# Reading Nanobody Substitutions Against an Enterobacterales Toxin

The target is a toxin from Enterobacterales, or possibly one domain of it.

Target sequence: MATFQLTDEARQDIVDIRRFTLQKWGDAQSKSYLKRLQETLRTLADMPNLGKSRALDVAEGVLSFPYVSHMVYYQPGGKGIIILAILHQSRVPATHLATRL

Starting nanobody, numbered sequentially along the chain: QVQLVETGGGLVQPGGSLRLSCTASGFEFMFIYMNWVRQAPGKGLEWLSLIGHSDDTKSYADSVKGRFTISRDNAKNTLYLQMNSLQPDDTAVYFCARTGSYSLRTGRTHLDHWGQGTQVTVSS

Co-folded model of the target and the binder:
């Protein structure tokens, strides 16, 4: 059964997303955003080929998938996929992922 | 600050039931696998059960399979263990623990935060 696992950095990204969405939209919409994010990560674990290859600008094996105002970066591994980062779409992935890989 | 607080332990007669709760704070509970572990008097730690991000991924040690049920309520940040058909050798301190982050370097995870535990005593 495919699952997703989080790196330390990806866990922190989720904490940051909680803070951001709470401040911007309030508690109920923040919780809904995070719940649908979690559901998206489970979908990607089951169907990892939904993502776009980022081999050319990030690293071999890395995929990306958009979620609302964020982009999920992940790779195969563990018992499914490993979530490397969940970054606001305004952020440049090569810069923010270089230290994580 | 990550906190895990177990409740629901106590004294129960053999054959009885208890439901343990673990309230989580300081992290995004719905994204984290959770575990129950126990330690009987004078013995080492025994892993009992794991639950994934929702109720659809569960695993049990052979010693408790069929008698114990793990569950979670992500809206309440709470993990549960329903324990049925309790016997004297189930007497232990019961801990909830969260699964730590995946290490790209080692390919491993571990249990990174533990509650203080709740005592369960099964005795006549």
């Amino acid at each position: 059964m495919a699952t997703f696992q989080l790196t330390d950095e990806a866990r922190q990204d989720i904490v940051d997303i909680r803070r951001f969405t709470l401040q911007k939209w309030g508690d109920a919409q923040s919780k809904s955003y995070l719940k649908r994010l979690q559901e998206t990560l489970r979908t990607l674990a089951d169907m990892p080929n939904l993502g776009k290859s980022r081999a050319l600008d990030v690293a071999e094996g890395v995929l990306s998938f958009p979620y609302v105002s964020h982009m999920v970066y992940y790779q195969p591994g563990g018992k499914g996929i490993i979530i490397l980062a969940i970054l606001h779409q305004s952020r440049v992935p090569a810069t923010h992922l270089a230290t994580r890989l | 600050q990550v906190q895990l607080v177990e409740t629901g332990g106590g004294l129960v007669q053999p054959g009885g039931s208890l439901r343990l709760s673990c309230t989580a704070s300081g992290f995004e509970f719905m994204f984290i696998y959770m575990n129950w572990v126990r330690q009987a008097p004078g013995k080492g730690l025994e892993w009992l059960s794991l639950i994934g991000h929702s109720d659809d991924t569960k695993s049990y040690a052979d010693s408790v399979k069929g008698r114990f049920t793990i569950s979670r309520d992500n809206a309440k940040n709470t993990l549960y263990l329903q324990m049925n058909s309790l016997q004297p050798d189930d007497t232990a301190v019961y801990f909830c623990a969260r699964t730590g982050s995946y290490s790209l370097r080692t390919g491993r995870t571990h249990l990174d935060h533990w509650g203080q535990g709740t005592q369960v005593t099964v005795s006549s």

All structures and outcomes here are computed predictions, not measurements.

## F31Y, T99S and Y102L

What happens when CDR1 takes F31Y while CDR3 takes T99S and Y102L? Binding is predicted to weaken greatly relative to the start, our reference. There, Phe31 nestles among target Phe4, Ile14, Leu34, Leu37, Gln38 and Leu41, a mostly hydrophobic pocket that may resist a hydroxyl. But the design cannot be placed reliably, and any of the three substitutions could contribute.

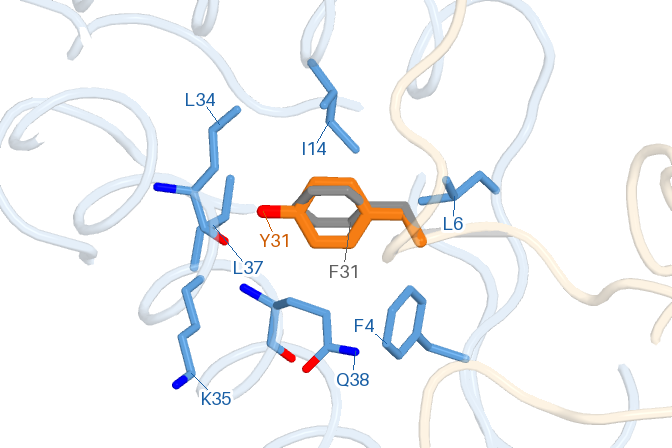
F31Y overlaid on the reference pose, with the old side chain gray, the new one orange, and target residues including Phe4, Ile14 and Leu34 blue. Only one of the repeated predictions is pictured each time, with dashes for its possible hydrogen bonds; only those that persist from model to model count as bonds in the text.

## Y102L

How does Y102L fare alone? The calculation strongly disfavors it and finds no dependable pose. Binder Tyr102 lies against target Gln5 and Ile82 and hydrogen-bonds, backbone to backbone, with target Leu6. Leucine has the same backbone, so the flat ring may be what holds that pairing in place.

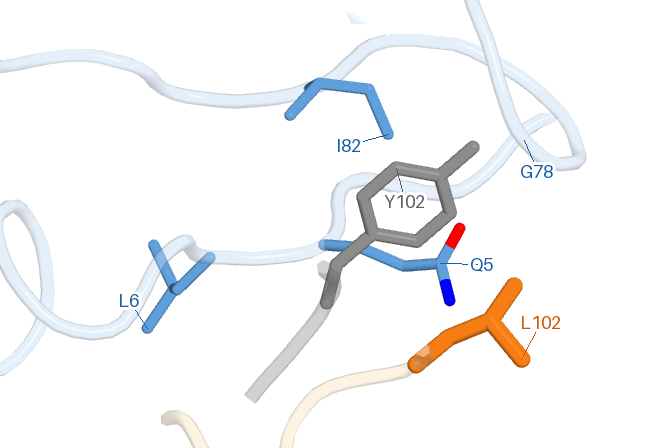
Y102L overlaid on the reference pose, beside target Gln5, Leu6 and Ile82.

## F31L, R98F and Y102I

What about F31L, R98F and Y102I together? They are expected to reduce affinity sharply, leaving the bound arrangement uncertain. Removing binder Arg98 could ease repulsion from target Arg11, but two well-packed aromatic rings disappear too.

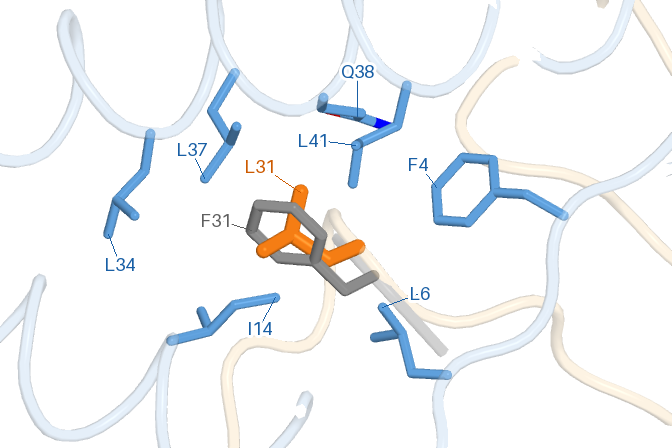
F31L among target Phe4, Ile14, Leu37 and Leu41.

## T99A

Does trimming CDR3 with T99A matter? Predicted binding is essentially unchanged, and the reference stays. Position 99 hydrogen-bonds to target Arg11 through its backbone, which alanine does too.

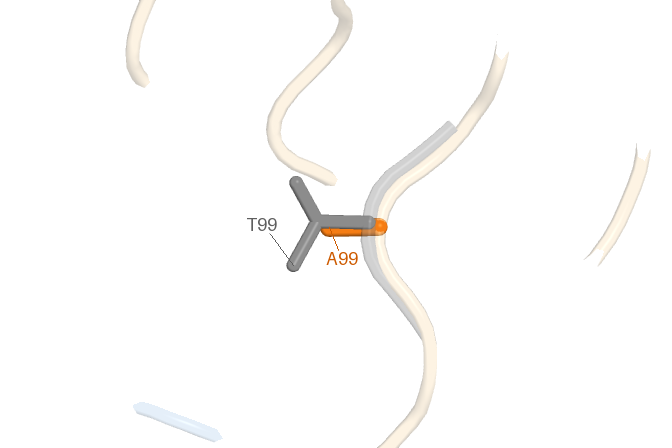
T99A, with no target residue near enough to draw.

## L104Q

What does the polar substitution L104Q do in CDR3? It is predicted to weaken binding greatly. Binder Leu104 rests on target Thr7 and Leu84, and burying an amide there is probably costly, though no trustworthy pose is available to check.

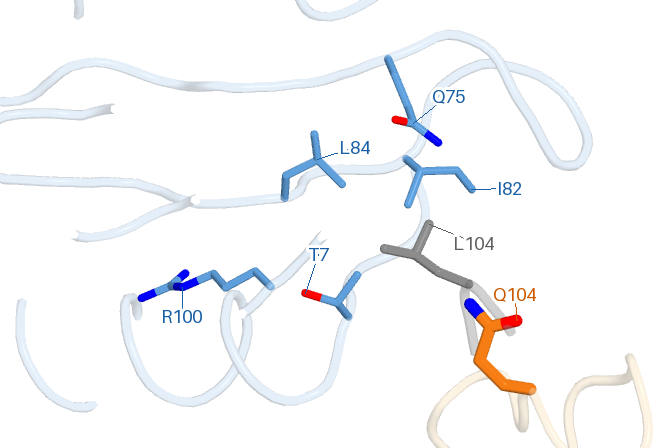
L104Q overlaid on the reference pose, near target Thr7, Ile82 and Leu84.

## H53Q

And what does glutamine do in CDR2, as H53Q? It is expected to enhance affinity, and this design becomes the reference. Histidine simply packs against target Phe4. Glutamine keeps that contact and hydrogen-bonds to the Phe4 backbone, while its own backbone bonds to target Gln38. The flexible amide plausibly reaches a partner that the ring misses. Elsewhere, binder Glu28 gains a salt bridge to target Arg18, and binder Tyr33 and Thr57 add contacts with target Thr3.

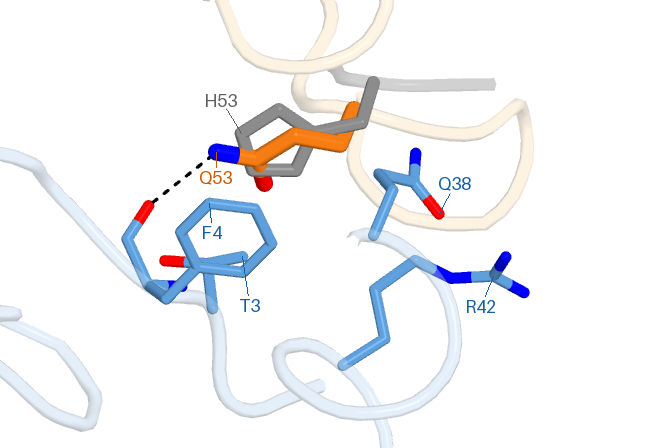
H53Q beside target Thr3, Phe4, Gln38 and Arg42.

## F31W, R98L and G100R

How do F31W, R98L and G100R compare? They are heavily disfavored, with no credible pose. Tryptophan may overfill the pocket that holds binder Phe31, and G100R puts positive charge where the binder's backbone meets target Arg11.

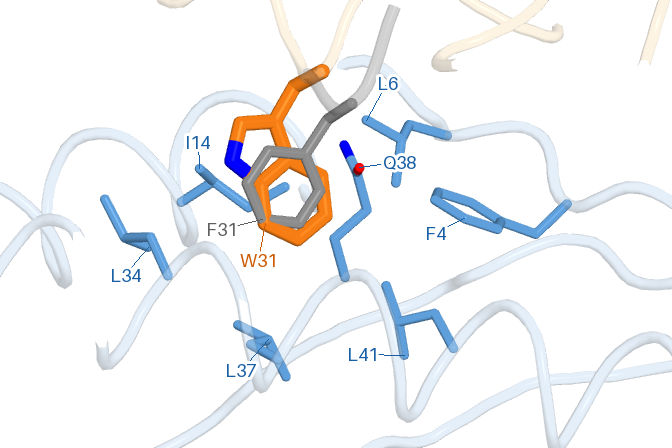
F31W among target Phe4, Ile14 and Leu34.

## M30E, S54D and G100L

What follows from one substitution per loop, M30E, S54D and G100L? Expected affinity falls steeply. Binder Met30 lies along target Leu34, Lys35 and Gln38, while binder Ser54 grazes target Arg42. Acids might suit those basic neighbors, but lost packing or bulk at position 100 may cost more. The new geometry is too uncertain to tell.

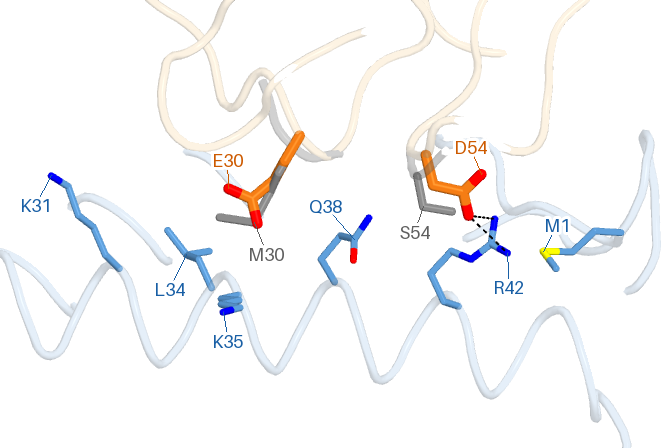
M30E and S54D near target Leu34, Lys35, Gln38 and Arg42.

## Y33S

What comes of removing a CDR1 ring with Y33S? It is predicted to strengthen binding, giving a new reference. Tyrosine contacts target Thr3 and Gln5, whereas serine makes no lasting contact. However, binder Gln53 and Ser54 now pack against target Arg42, suggesting that less bulk lets CDR2 settle closer.

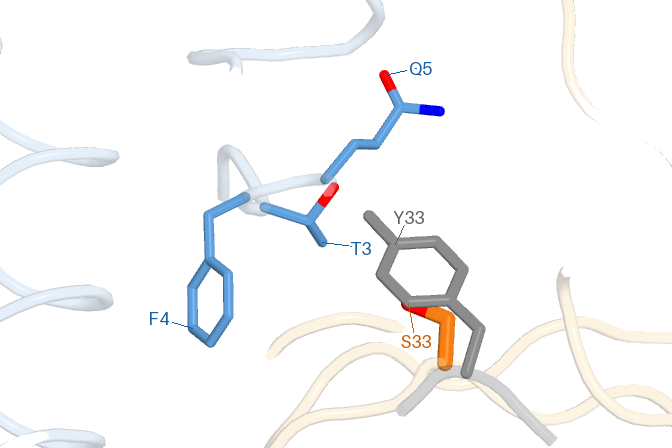
Y33S beside target Thr3, Phe4 and Gln5.

## E28L, S54L and Y102D

Where do E28L, S54L and Y102D lead? To much weaker predicted binding. Both leucines find partners, position 28 at target Ile14 and Val15, and position 54 at target Gln38 and Arg42. But binder Asp102 loses the tyrosine's packing and backbone pairing, and its neighbors Gly100 and Ser101 lose hydrogen bonds to target Arg11. A loosened CDR3 is the likeliest explanation.

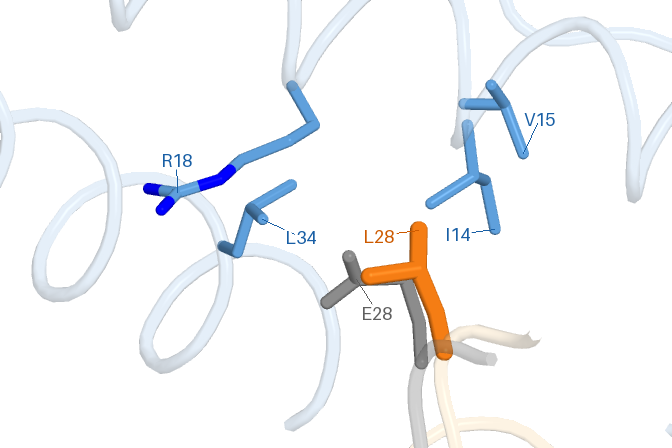
E28L near target Ile14, Val15 and Arg18.

## I32W, G52K and S54R

What if side chains grow, with I32W, G52K and S54R? The calculation strongly disfavors the design and cannot position it reliably. In the reference, these positions adjoin target Arg11, Thr3 and Arg42, respectively. Crowding is plausible, as is repulsion between binder Arg54 and target Arg42.

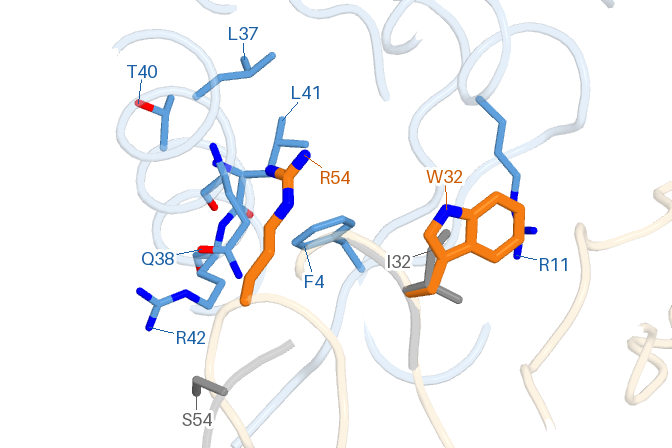
S54R and I32W overlaid on the reference pose, near target Arg11, Gln38 and Arg42.

## S33E, G52S and T57S

What is the effect of S33E, G52S and T57S? They are expected to enhance affinity, and all three enter the reference. Binder Glu33 forms a salt bridge with target Lys79 where serine had no partner. Binder Ser52 brushes target Thr3 as glycine did, and position 57 eases away from target Met1 and Thr3. The new charge pair may explain the gain, even as binder Asp112 loses its bridge to target Arg11, but no design isolates it.

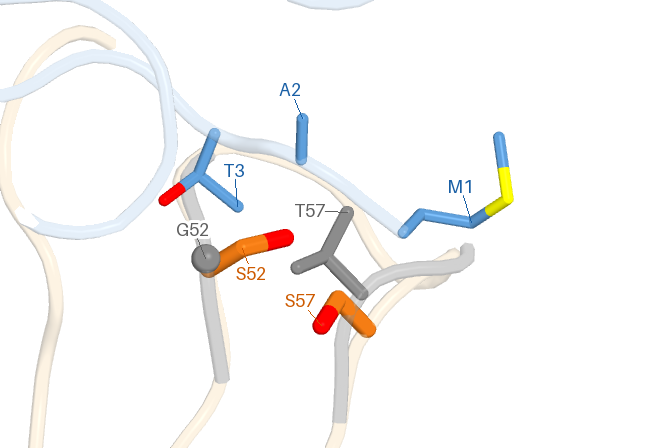
T57S and G52S beside target Met1, Ala2 and Thr3.

## E33W, Q53L and G100Y

How do the more hydrophobic E33W, Q53L and G100Y perform? They are predicted to weaken binding greatly. Binder Trp33 and Leu53 both pack against the target, but the salt bridge to its Lys79 and the hydrogen bonds to its Phe4 and Gln38 vanish. Position 100 also loses its bond to target Arg11. Packing apparently cannot replace these polar links.

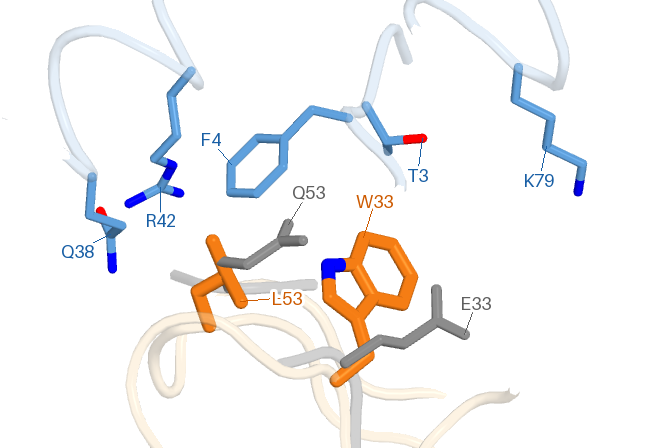
Q53L and E33W near target Thr3, Phe4, Gln38 and Lys79.

## S54Y, T99D and L104Y

What should we expect from S54Y, T99D and L104Y? Computed affinity drops sharply. Binder Tyr54 still touches target Arg42 but lacks serine's hydrogen bond. Binder Asp99 keeps its backbone bond, and Tyr104 trades target Thr7 and Ile82 for packing and a hydrogen bond with target Gln75. These mixed changes do not clearly explain so large a loss.

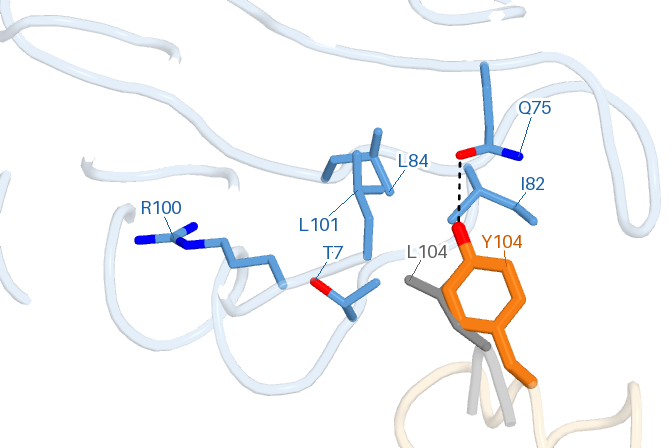
L104Y among target Thr7, Gln75, Ile82 and Leu84.

## L50V

Does shortening a CDR2 side chain with L50V register? Predicted binding stays about level, so the reference stands. Leucine only skims target Lys79, leaving little for valine to lose.

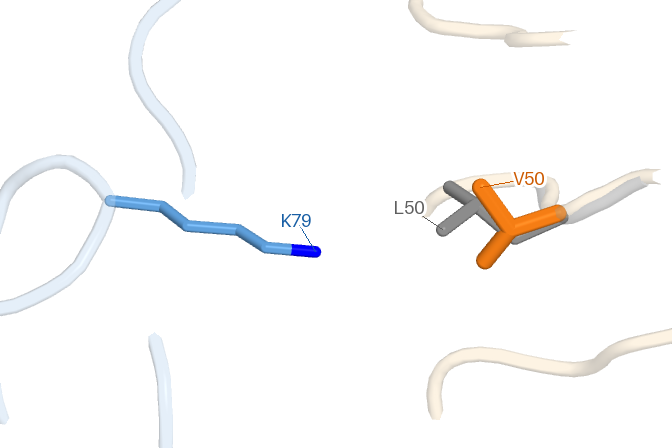
L50V near target Lys79.

## F31T, G100E and Y102A

What do F31T, G100E and Y102A bring? They are expected to reduce affinity greatly, and no convincing complex emerges. Small side chains probably leave both aromatic sites underfilled, whatever attraction binder Glu100 might offer target Arg11.

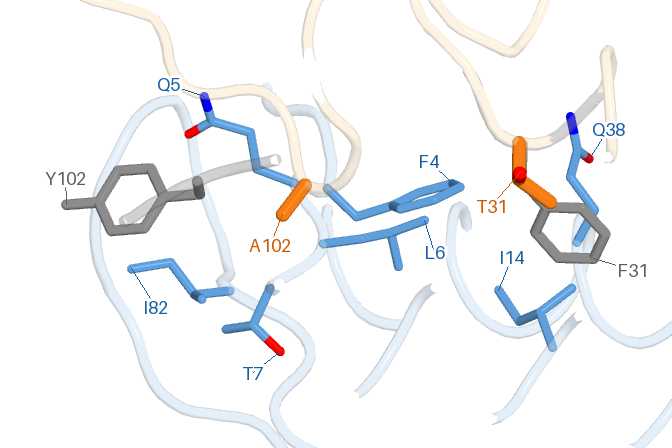
F31T and Y102A overlaid on the reference pose, near target Phe4, Gln5, Ile14 and Ile82.

## S57A, T109S and H110G

Do S57A, T109S and H110G shift the balance? The calculation is roughly indifferent, and the reference is kept. Before and after, position 57 lightly touches target Met1 and Thr3, position 109 brushes target Gln5, and position 110 has no stable partner.

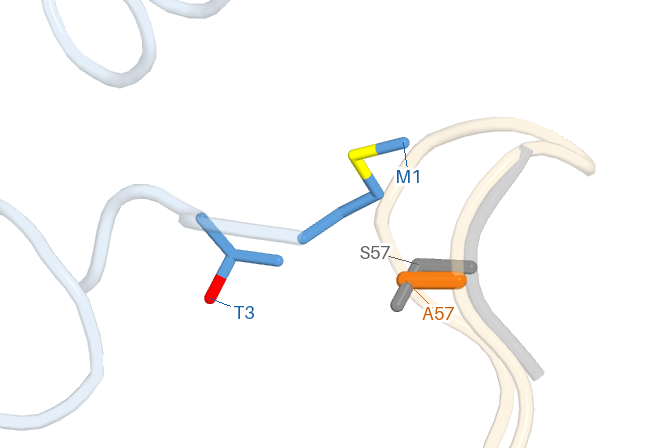
S57A beside target Met1 and Thr3.

## What the target wants

The best design carries Y33E, G52S, H53Q and T57S. It has a confidently modelled interface and is predicted to bind far more strongly than the start.

Its sequence: QVQLVETGGGLVQPGGSLRLSCTASGFEFMFIEMNWVRQAPGKGLEWLSLISQSDDSKSYADSVKGRFTISRDNAKNTLYLQMNSLQPDDTAVYFCARTGSYSLRTGRTHLDHWGQGTQVTVSS

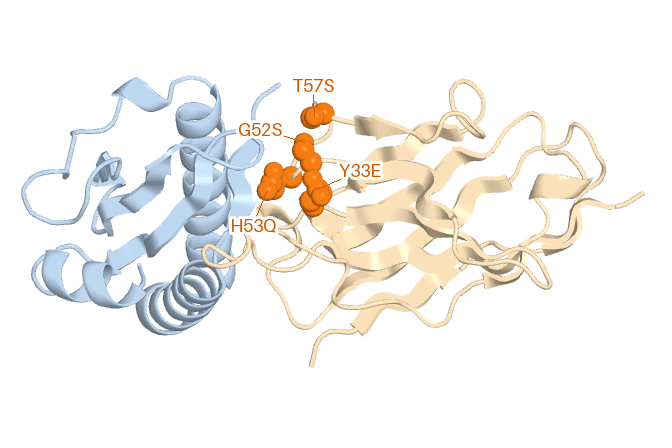
The final complex, with the target pale blue, the binder pale orange and side chains that differ from the start as orange spheres.

The predictions favor keeping the binder's packing residues: Phe31 in the hydrophobic pocket, Met30 along the adjoining helix, Tyr102 against target Gln5 and Ile82, and nonpolar Leu104 on target Leu84. Single substitutions support this at 102 and 104, while the evidence at 30 and 31 comes from combinations.

Around these, they favor matched polar groups: an amide at 53 for the backbone of target Phe4, and probably an acid at 33 for target Lys79. The best design also retains Ser54 and Asp56 facing target Arg42, and hydrogen bonds from positions 99 to 101 to target Arg11.

They disfavor designs that replace Phe31 or Tyr102, enlarge Gly100 or Ser54, or trade polar links for hydrophobic bulk, although most of these changes appear only alongside others. Trimming positions 50, 57, 99, 109 and 110 makes little predicted difference.